Substitutions in a nanobody against a bacterial FIST domain-containing protein

The target is a FIST domain-containing protein from bacteria, with this sequence: MKQVTFKEKYPVFTLDILKTESRFSSVNEIISYFQEKIEDHPVAVFISTFNHFSHTKNLGELGEINSEIVDAQNIIFCFGKELPNALVLAVRPRSIGVAEFSDRFVISFMETPSPQTTVTIEAWIKSVVA

The starting nanobody, numbered sequentially along its chain, is: QVQLQESGGGLVQAGGSLRLSCAASGSITVSYRLGWYRQAPGKEREFVAGIRRYGTTTYADSVKGRFTISRDNDTVYLQMNSLKPEDTAVYYCAAEDMRYKFRKNPPIYWGQGTQVTVSS

Folding the sequences together gives this model.
Amino acid sequence: MKQVTFKEKYPVFTLDILKTESRFSSVNEIISYFQEKIEDHPVAVFISTFNHFSHTKNLGELGEINSEIVDAQNIIFCFGKELPNALVLAVRPRSIGVAEFSDRFVISFMETPSPQTTVTIEAWIKSVVA
Amino acid sequence: QVQLQESGGGLVQAGGSLRLSCAASGSITVSYRLGWYRQAPGKEREFVAGIRRYGTTTYADSVKGRFTISRDNDTVYLQMNSLKPEDTAVYYCAAEDMRYKFRKNPPIYWGQGTQVTVSS
């Protein structure tokens, strides 16, 4: 799994998984798998999913989708063991993005303030590989 | 609504093995963890093992390495190896909606229980 700097500022962890390497065949299955990981975590809470592909497509002429992306969803969740100040709300809840291409899935998330939660999310994403 | 039917309990000597089965039916979504709790005489019911639809497993520390949970559709198996007298309990199949895991009284469906007795 690699870390990149998105738009020269945002640290993003990303993994390309060929469909032939994936345990799962769809964005829905991967998102459901991540929901299991979140719900079985001792402190994390599942909040929602967001069908980003459908939303952007439904914007019609106001929306634009890279023609190589055939599906995309986010899963929204939070560890949130402590609420020490108001600023943490700007960086919580968290999201994992799952995008589907013709031959692969691309799974990404923004680096968390806590290294331990980054390691946890990274482990969940790596476990999509068969 | 979820219904659970258990089988496979019995008497076994220490060091032996047993395999429990639970057939689950009804409205079982991705949010459900299927698994096992146990209750020894005079003790509170405790979590043993759970499995999710896509194979995520969770084990109590006291059974790690000795018990293996597995799932075929909505039938759940608990393979219990290296059994000890302290594993003696009534084992209950359970279905838990994990969306409510932090609720004060999380909703849990229970089976009727099956007795496991491990003699020394």

Nothing here has been assayed: all structures and all effects on binding are a model's predictions.

The first variant carries D97->N in the binder's CDR3, and its predicted binding is higher than that of the starting design. Neither side chain holds a steady contact with the target, so any effect is presumably indirect. Elsewhere, binder S31 gains a hydrogen bond to target E39 and binder R99 settles against target F46, while binder M98 and K101 lose some contact around target I38 and E39. Removing a negative charge may help near an acidic surface. This variant becomes the running best.

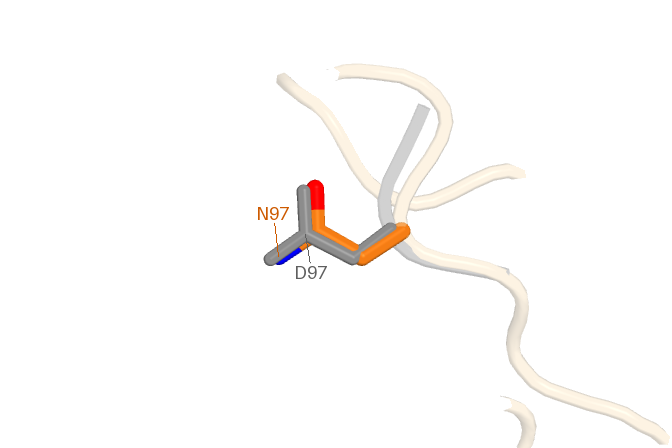
D97->N, with the old side chain in gray and the new one in orange; target residues are blue in these close-ups, but none is near enough to appear here. Each close-up shows one of several predicted models, with close polar atoms joined by dashes; the discussion ignores those that don't recur across predictions.

By the model's reckoning, the R53->V variant, in CDR2, is a weaker binder than the running best. Both residues hydrogen-bond to target E36 through their backbone, so the contacts do not explain the drop. The lost positive charge or valine's effect on loop shape could be responsible. Arginine stays.

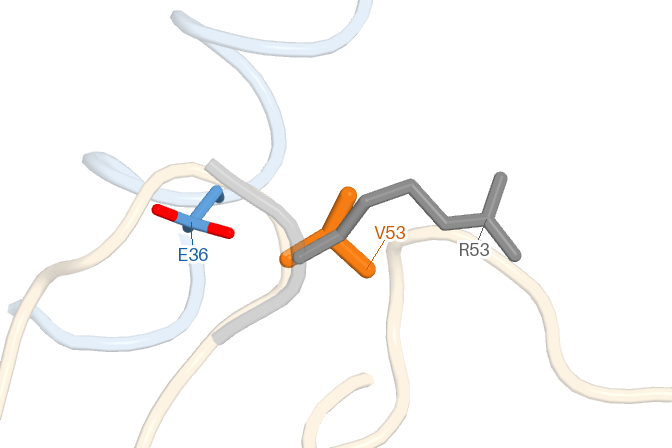
R53->V beside target E36.

If T56->D in CDR2 and M98->T in CDR3 are applied together, binding is expected to go up. The old threonine only brushes target E36, K37 and D40, whereas the aspartate forms a salt bridge with K37. The methionine grazes target E39 and D40, whereas its replacement hydrogen-bonds to E39. Binder R99 and K101 also gain contacts around target I38 and E39, although binder R52 loses its salt bridge to E39. Both positions trade a loose touch for a polar partnership, and we cannot divide the credit. Both substitutions enter the running best.

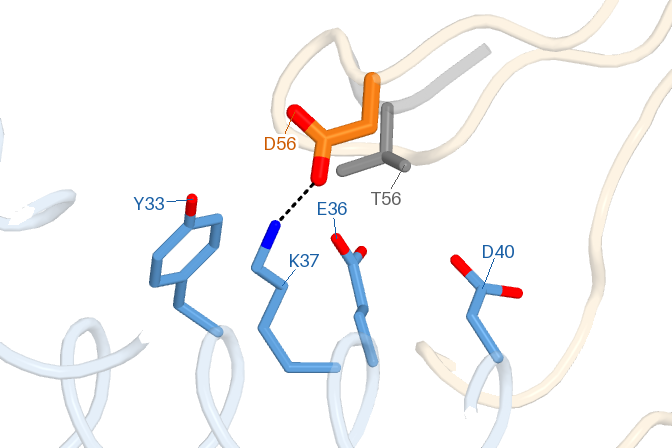
T56->D with target Y33, E36, K37 and D40.

Under R52->L in CDR2, predicted affinity for the target goes down. Arginine lies against target E36 and forms a salt bridge with D40. Leucine touches both residues but cannot pair with either charge, and binder D56 now sits close to the like-charged E36. The inference is that this acidic patch wants a cation more than a hydrocarbon surface, and R52 is retained.

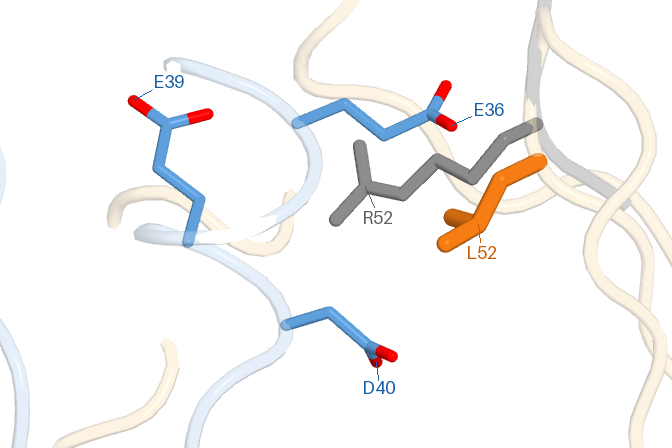
R52->L with target E36, E39 and D40.

For S31->G in CDR1, modelled binding is much lower. Serine hydrogen-bonds to target Q35 and E39, while glycine, with no side chain, hardly reaches E39. The neighbouring binder V30 also loses its packing against target S32, Q35 and E36. New contacts from binder R33 and D56 do not compensate. The serine hydroxyl probably holds this part of CDR1 against the target helix, and the running best keeps it.

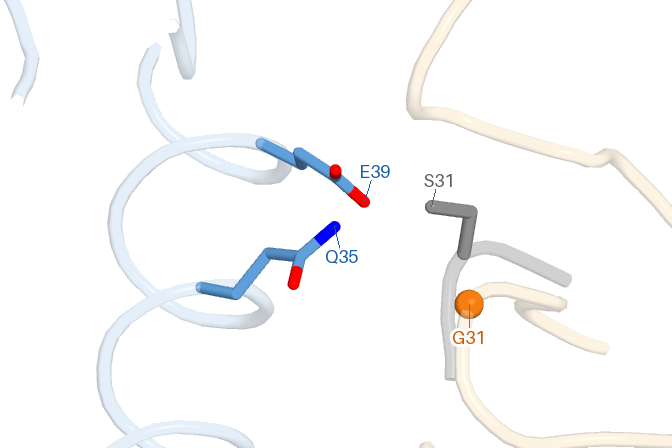
S31->G with target Q35 and E39.

By the model's reckoning, the R33->K variant, also in CDR1, is about as good a binder as the running best. Arginine has only a glancing contact with target D40, and lysine forms a salt bridge with it. A new salt bridge need not be a net gain, perhaps because both charges must give up water to form it. The substitution is not adopted.

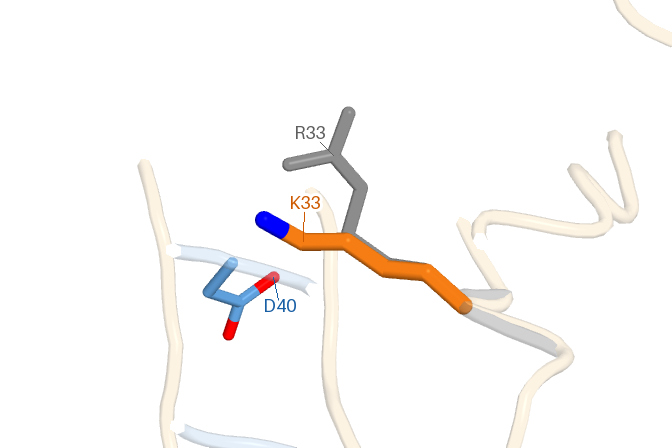
R33->K beside target D40.

If T98->N and R99->L are both made in CDR3, binding is predicted to fall sharply. The hydrogen bond from position 98 moves from target E39 to D40. Leucine preserves the packing of position 99 against target F46, but the backbone hydrogen bond to E39 disappears, as does the bond from binder K101 to the backbone of target I38. Binder R52 regains its salt bridge to E39, while binder D56 comes close to the negative charge of target E36. A loosened CDR3 grip around E39 is a plausible cause, though either substitution could be responsible. Neither is kept.

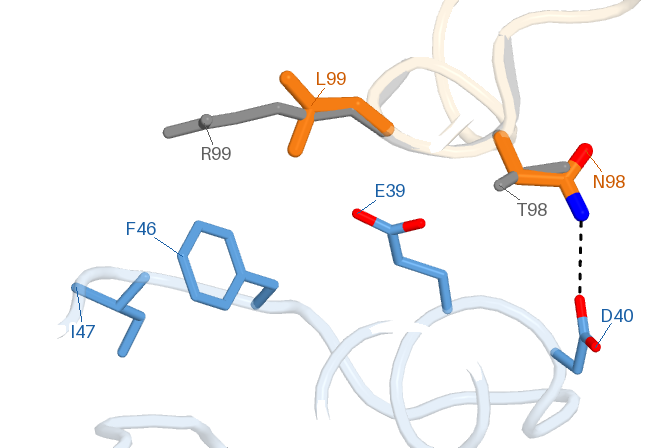
T98->N and R99->L with target E39, D40, F46 and I47.

Under S31->Y, computed affinity drops steeply. Tyrosine still hydrogen-bonds to target Q35 but misses E39, and binder R99 comes away from target F46. Glycine and tyrosine differ greatly in size, yet both lose the bond to E39. This suggests that the site needs a hydroxyl on a short side chain, placed to reach both partners. Serine remains.

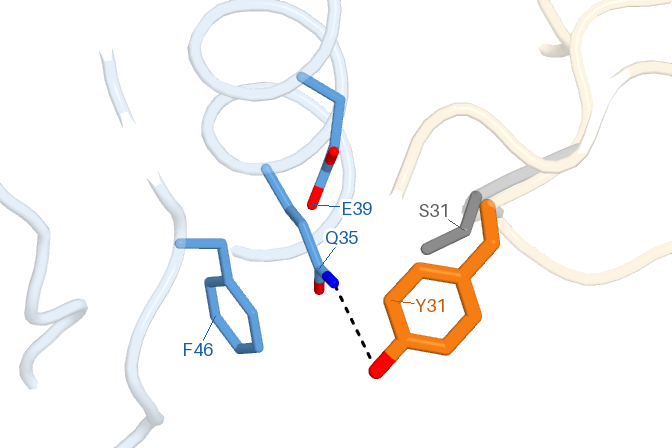
S31->Y with target Q35, E39 and F46.

For D56->M, predicted binding is lower. Methionine rests against target D40 but gives up the salt bridge to K37. Because this is a single substitution, it supports the idea that aspartate contributes in its own right, probably by pairing with a basic residue on an otherwise acidic helix face. D56 stays.

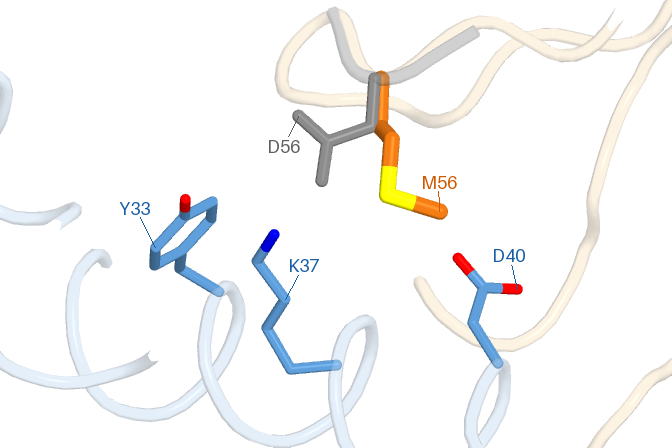
D56->M with target Y33, K37 and D40.

By the model's reckoning, the variant combining S31->H in CDR1 with Y54->I in CDR2 is a far weaker binder than the running best. It has no reliably predicted placement on the target, so its contacts cannot be read. The substitutions remove the serine that links target Q35 and E39, and the tyrosine that lies against target F24, S32, Y33 and E36 and makes a backbone hydrogen bond to R23. Earlier variants show that position 31 is sensitive alone, so this one does not establish the cost of isoleucine. Both are discarded.

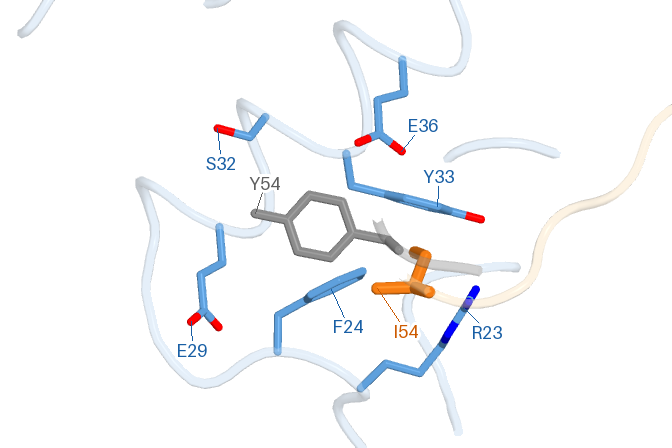
Y54->I with target R23, F24, E29, S32, Y33 and E36.

If G55->S is applied to CDR2, binding is expected to rise. Glycine has no lasting contact with the target. Serine packs against target Y33 and hydrogen-bonds to E36 through both backbone and side chain, and its neighbour, binder Y54, gains contact with target E29. A small polar side chain seems to fill unused space and give the carboxylate more partners. This variant is the new running best.

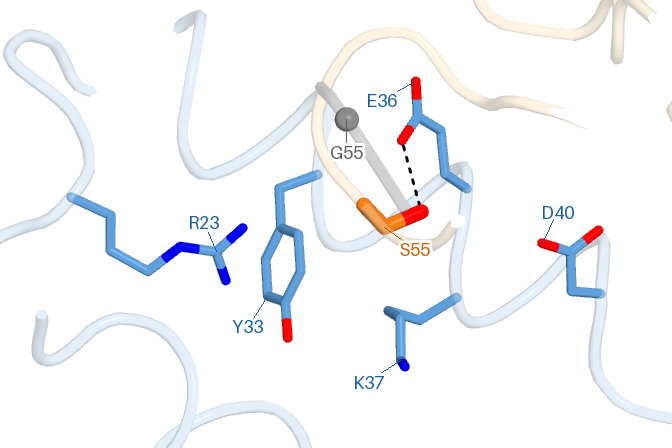
G55->S, with the old binder laid onto the new pose, among target R23, Y33, E36, K37 and D40.

Under V30->A and R33->G together in CDR1, predicted affinity goes down a long way. The model cannot place this variant with confidence. In the running best, valine packs against target S32, Q35 and E36, while the arginine only skims D40. Shrinking the valine could cost packing, and glycine could make the loop more flexible, but the two effects cannot be separated. The running best is unchanged.

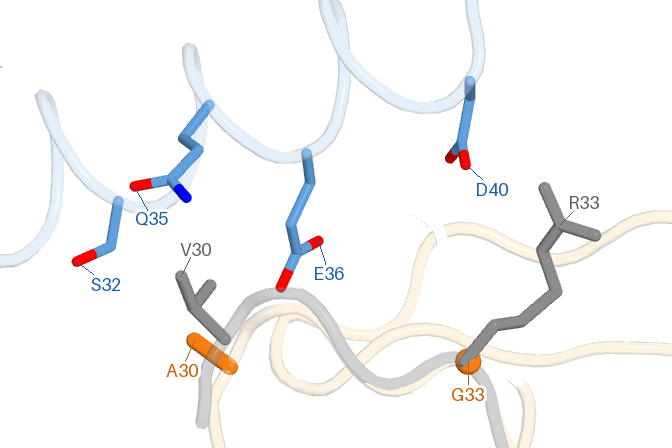
V30->A and R33->G with target S32, Q35, E36 and D40.

For R33->Y in CDR1 with R99->F in CDR3, modelled binding is lower. Tyrosine loses the slight contact with target D40. Phenylalanine keeps the backbone hydrogen bond to target E39 and the packing against F46, but lacks the hydrogen bond that arginine now makes to the backbone of target I47. That loss may matter, as may the removal of two positive charges near an acidic surface. Both arginines are retained.

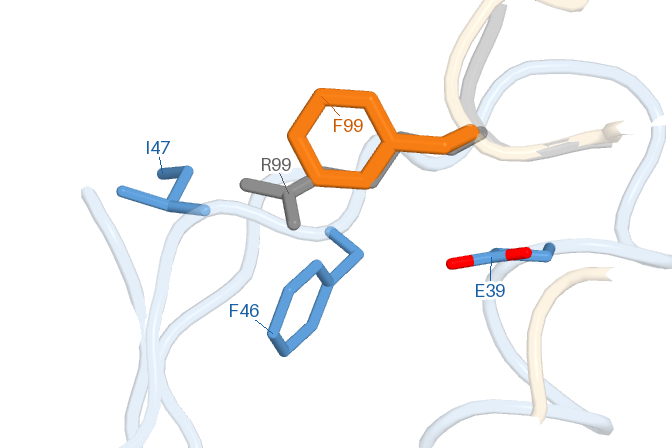
R99->F with target E39, F46 and I47.

By the model's reckoning, the variant with Y54->S in CDR2 and F102->Y in CDR3 binds more weakly than the running best. The new serine still touches target F24 and Y33 and hydrogen-bonds to E36, but loses R23, E29 and S32. Binder S55 loses its contacts too, although binder D56 picks up target R23 and Y33. At position 102, phenylalanine packs against target P42 and V43, whereas tyrosine makes no steady contact. Both sites lose packing, so either may explain the result, and neither substitution is carried forward.

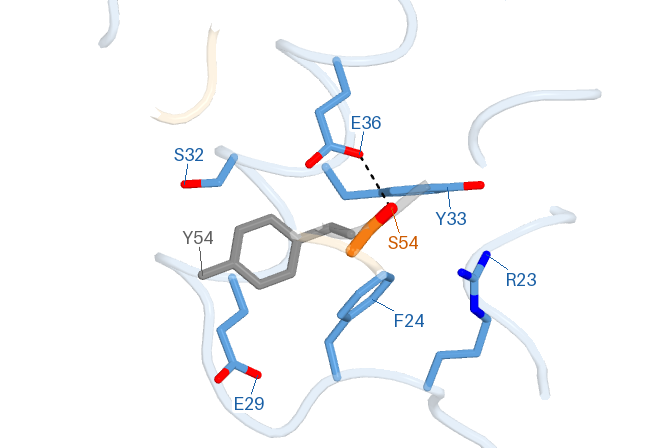
Y54->S with target R23, F24, E29, S32, Y33 and E36.

If R33->N in CDR1 and K101->N in CDR3 are applied, binding is predicted to go down greatly. No trustworthy pose emerges for this variant. In the running best, binder R33 scarcely meets the target, but K101 lies along target E39 and hydrogen-bonds to the backbone of I38, E39, H41 and A44. A lysine ammonium group suits such a cluster of carbonyls at the end of a helix, and asparagine is shorter and neutral. Losing the lysine is the likelier cause, though it is not tested alone. Both substitutions are dropped.

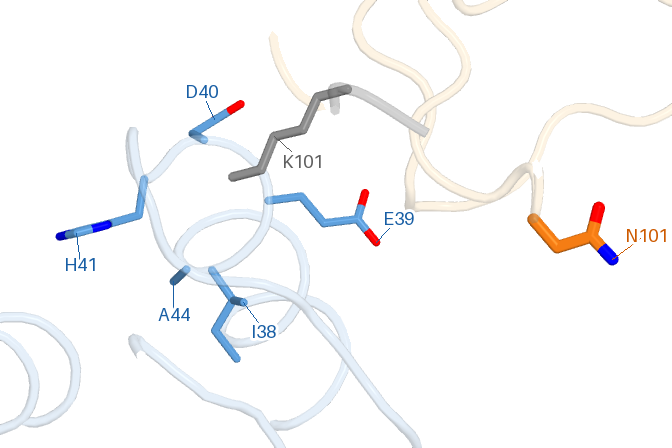
K101->N, with the variant laid onto the earlier design's pose, among target I38, E39, D40, H41 and A44.

The best design overall carries G55->S, T56->D, D97->N and M98->T. It is predicted to bind far better than the starting nanobody, with a confidently modelled interface. Its sequence is: QVQLQESGGGLVQAGGSLRLSCAASGSITVSYRLGWYRQAPGKEREFVAGIRRYSDTTYADSVKGRFTISRDNDTVYLQMNSLKPEDTAVYYCAAENTRYKFRKNPPIYWGQGTQVTVSS

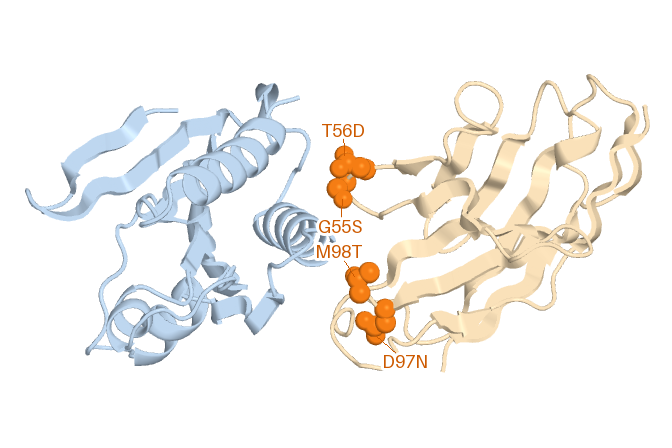
The final complex, with the target in pale blue, the binder in pale orange and the side chains that differ from the start as orange spheres.

The predictions favor a binder that meets the target's acidic helix, especially E36, E39 and D40, with positive charges and short hydrogen-bonding side chains. The clearest preferences, from single substitutions, are binder S31 for target Q35 and E39, binder R52 for target D40, binder S55 for target Y33 and E36, and binder D56 for target K37. Away from direct side-chain contact, arginine is preferred to valine at binder position 53, and asparagine to aspartate at 97.

Paired substitutions give less certain support to the rest. In CDR3, T98 hydrogen-bonds to target E39, while the long cationic R99 and K101 reach the target backbone. Packing comes from binder V30 on the helix, Y54 beside target F24 and Y33, and F102 on target P42 and V43. Binder position 33 accepts arginine or lysine. The predictions argue against removing or enlarging the side chain at binder position 31, trading salt bridges for hydrophobic contact, and stripping positive charge from the loops that face this target.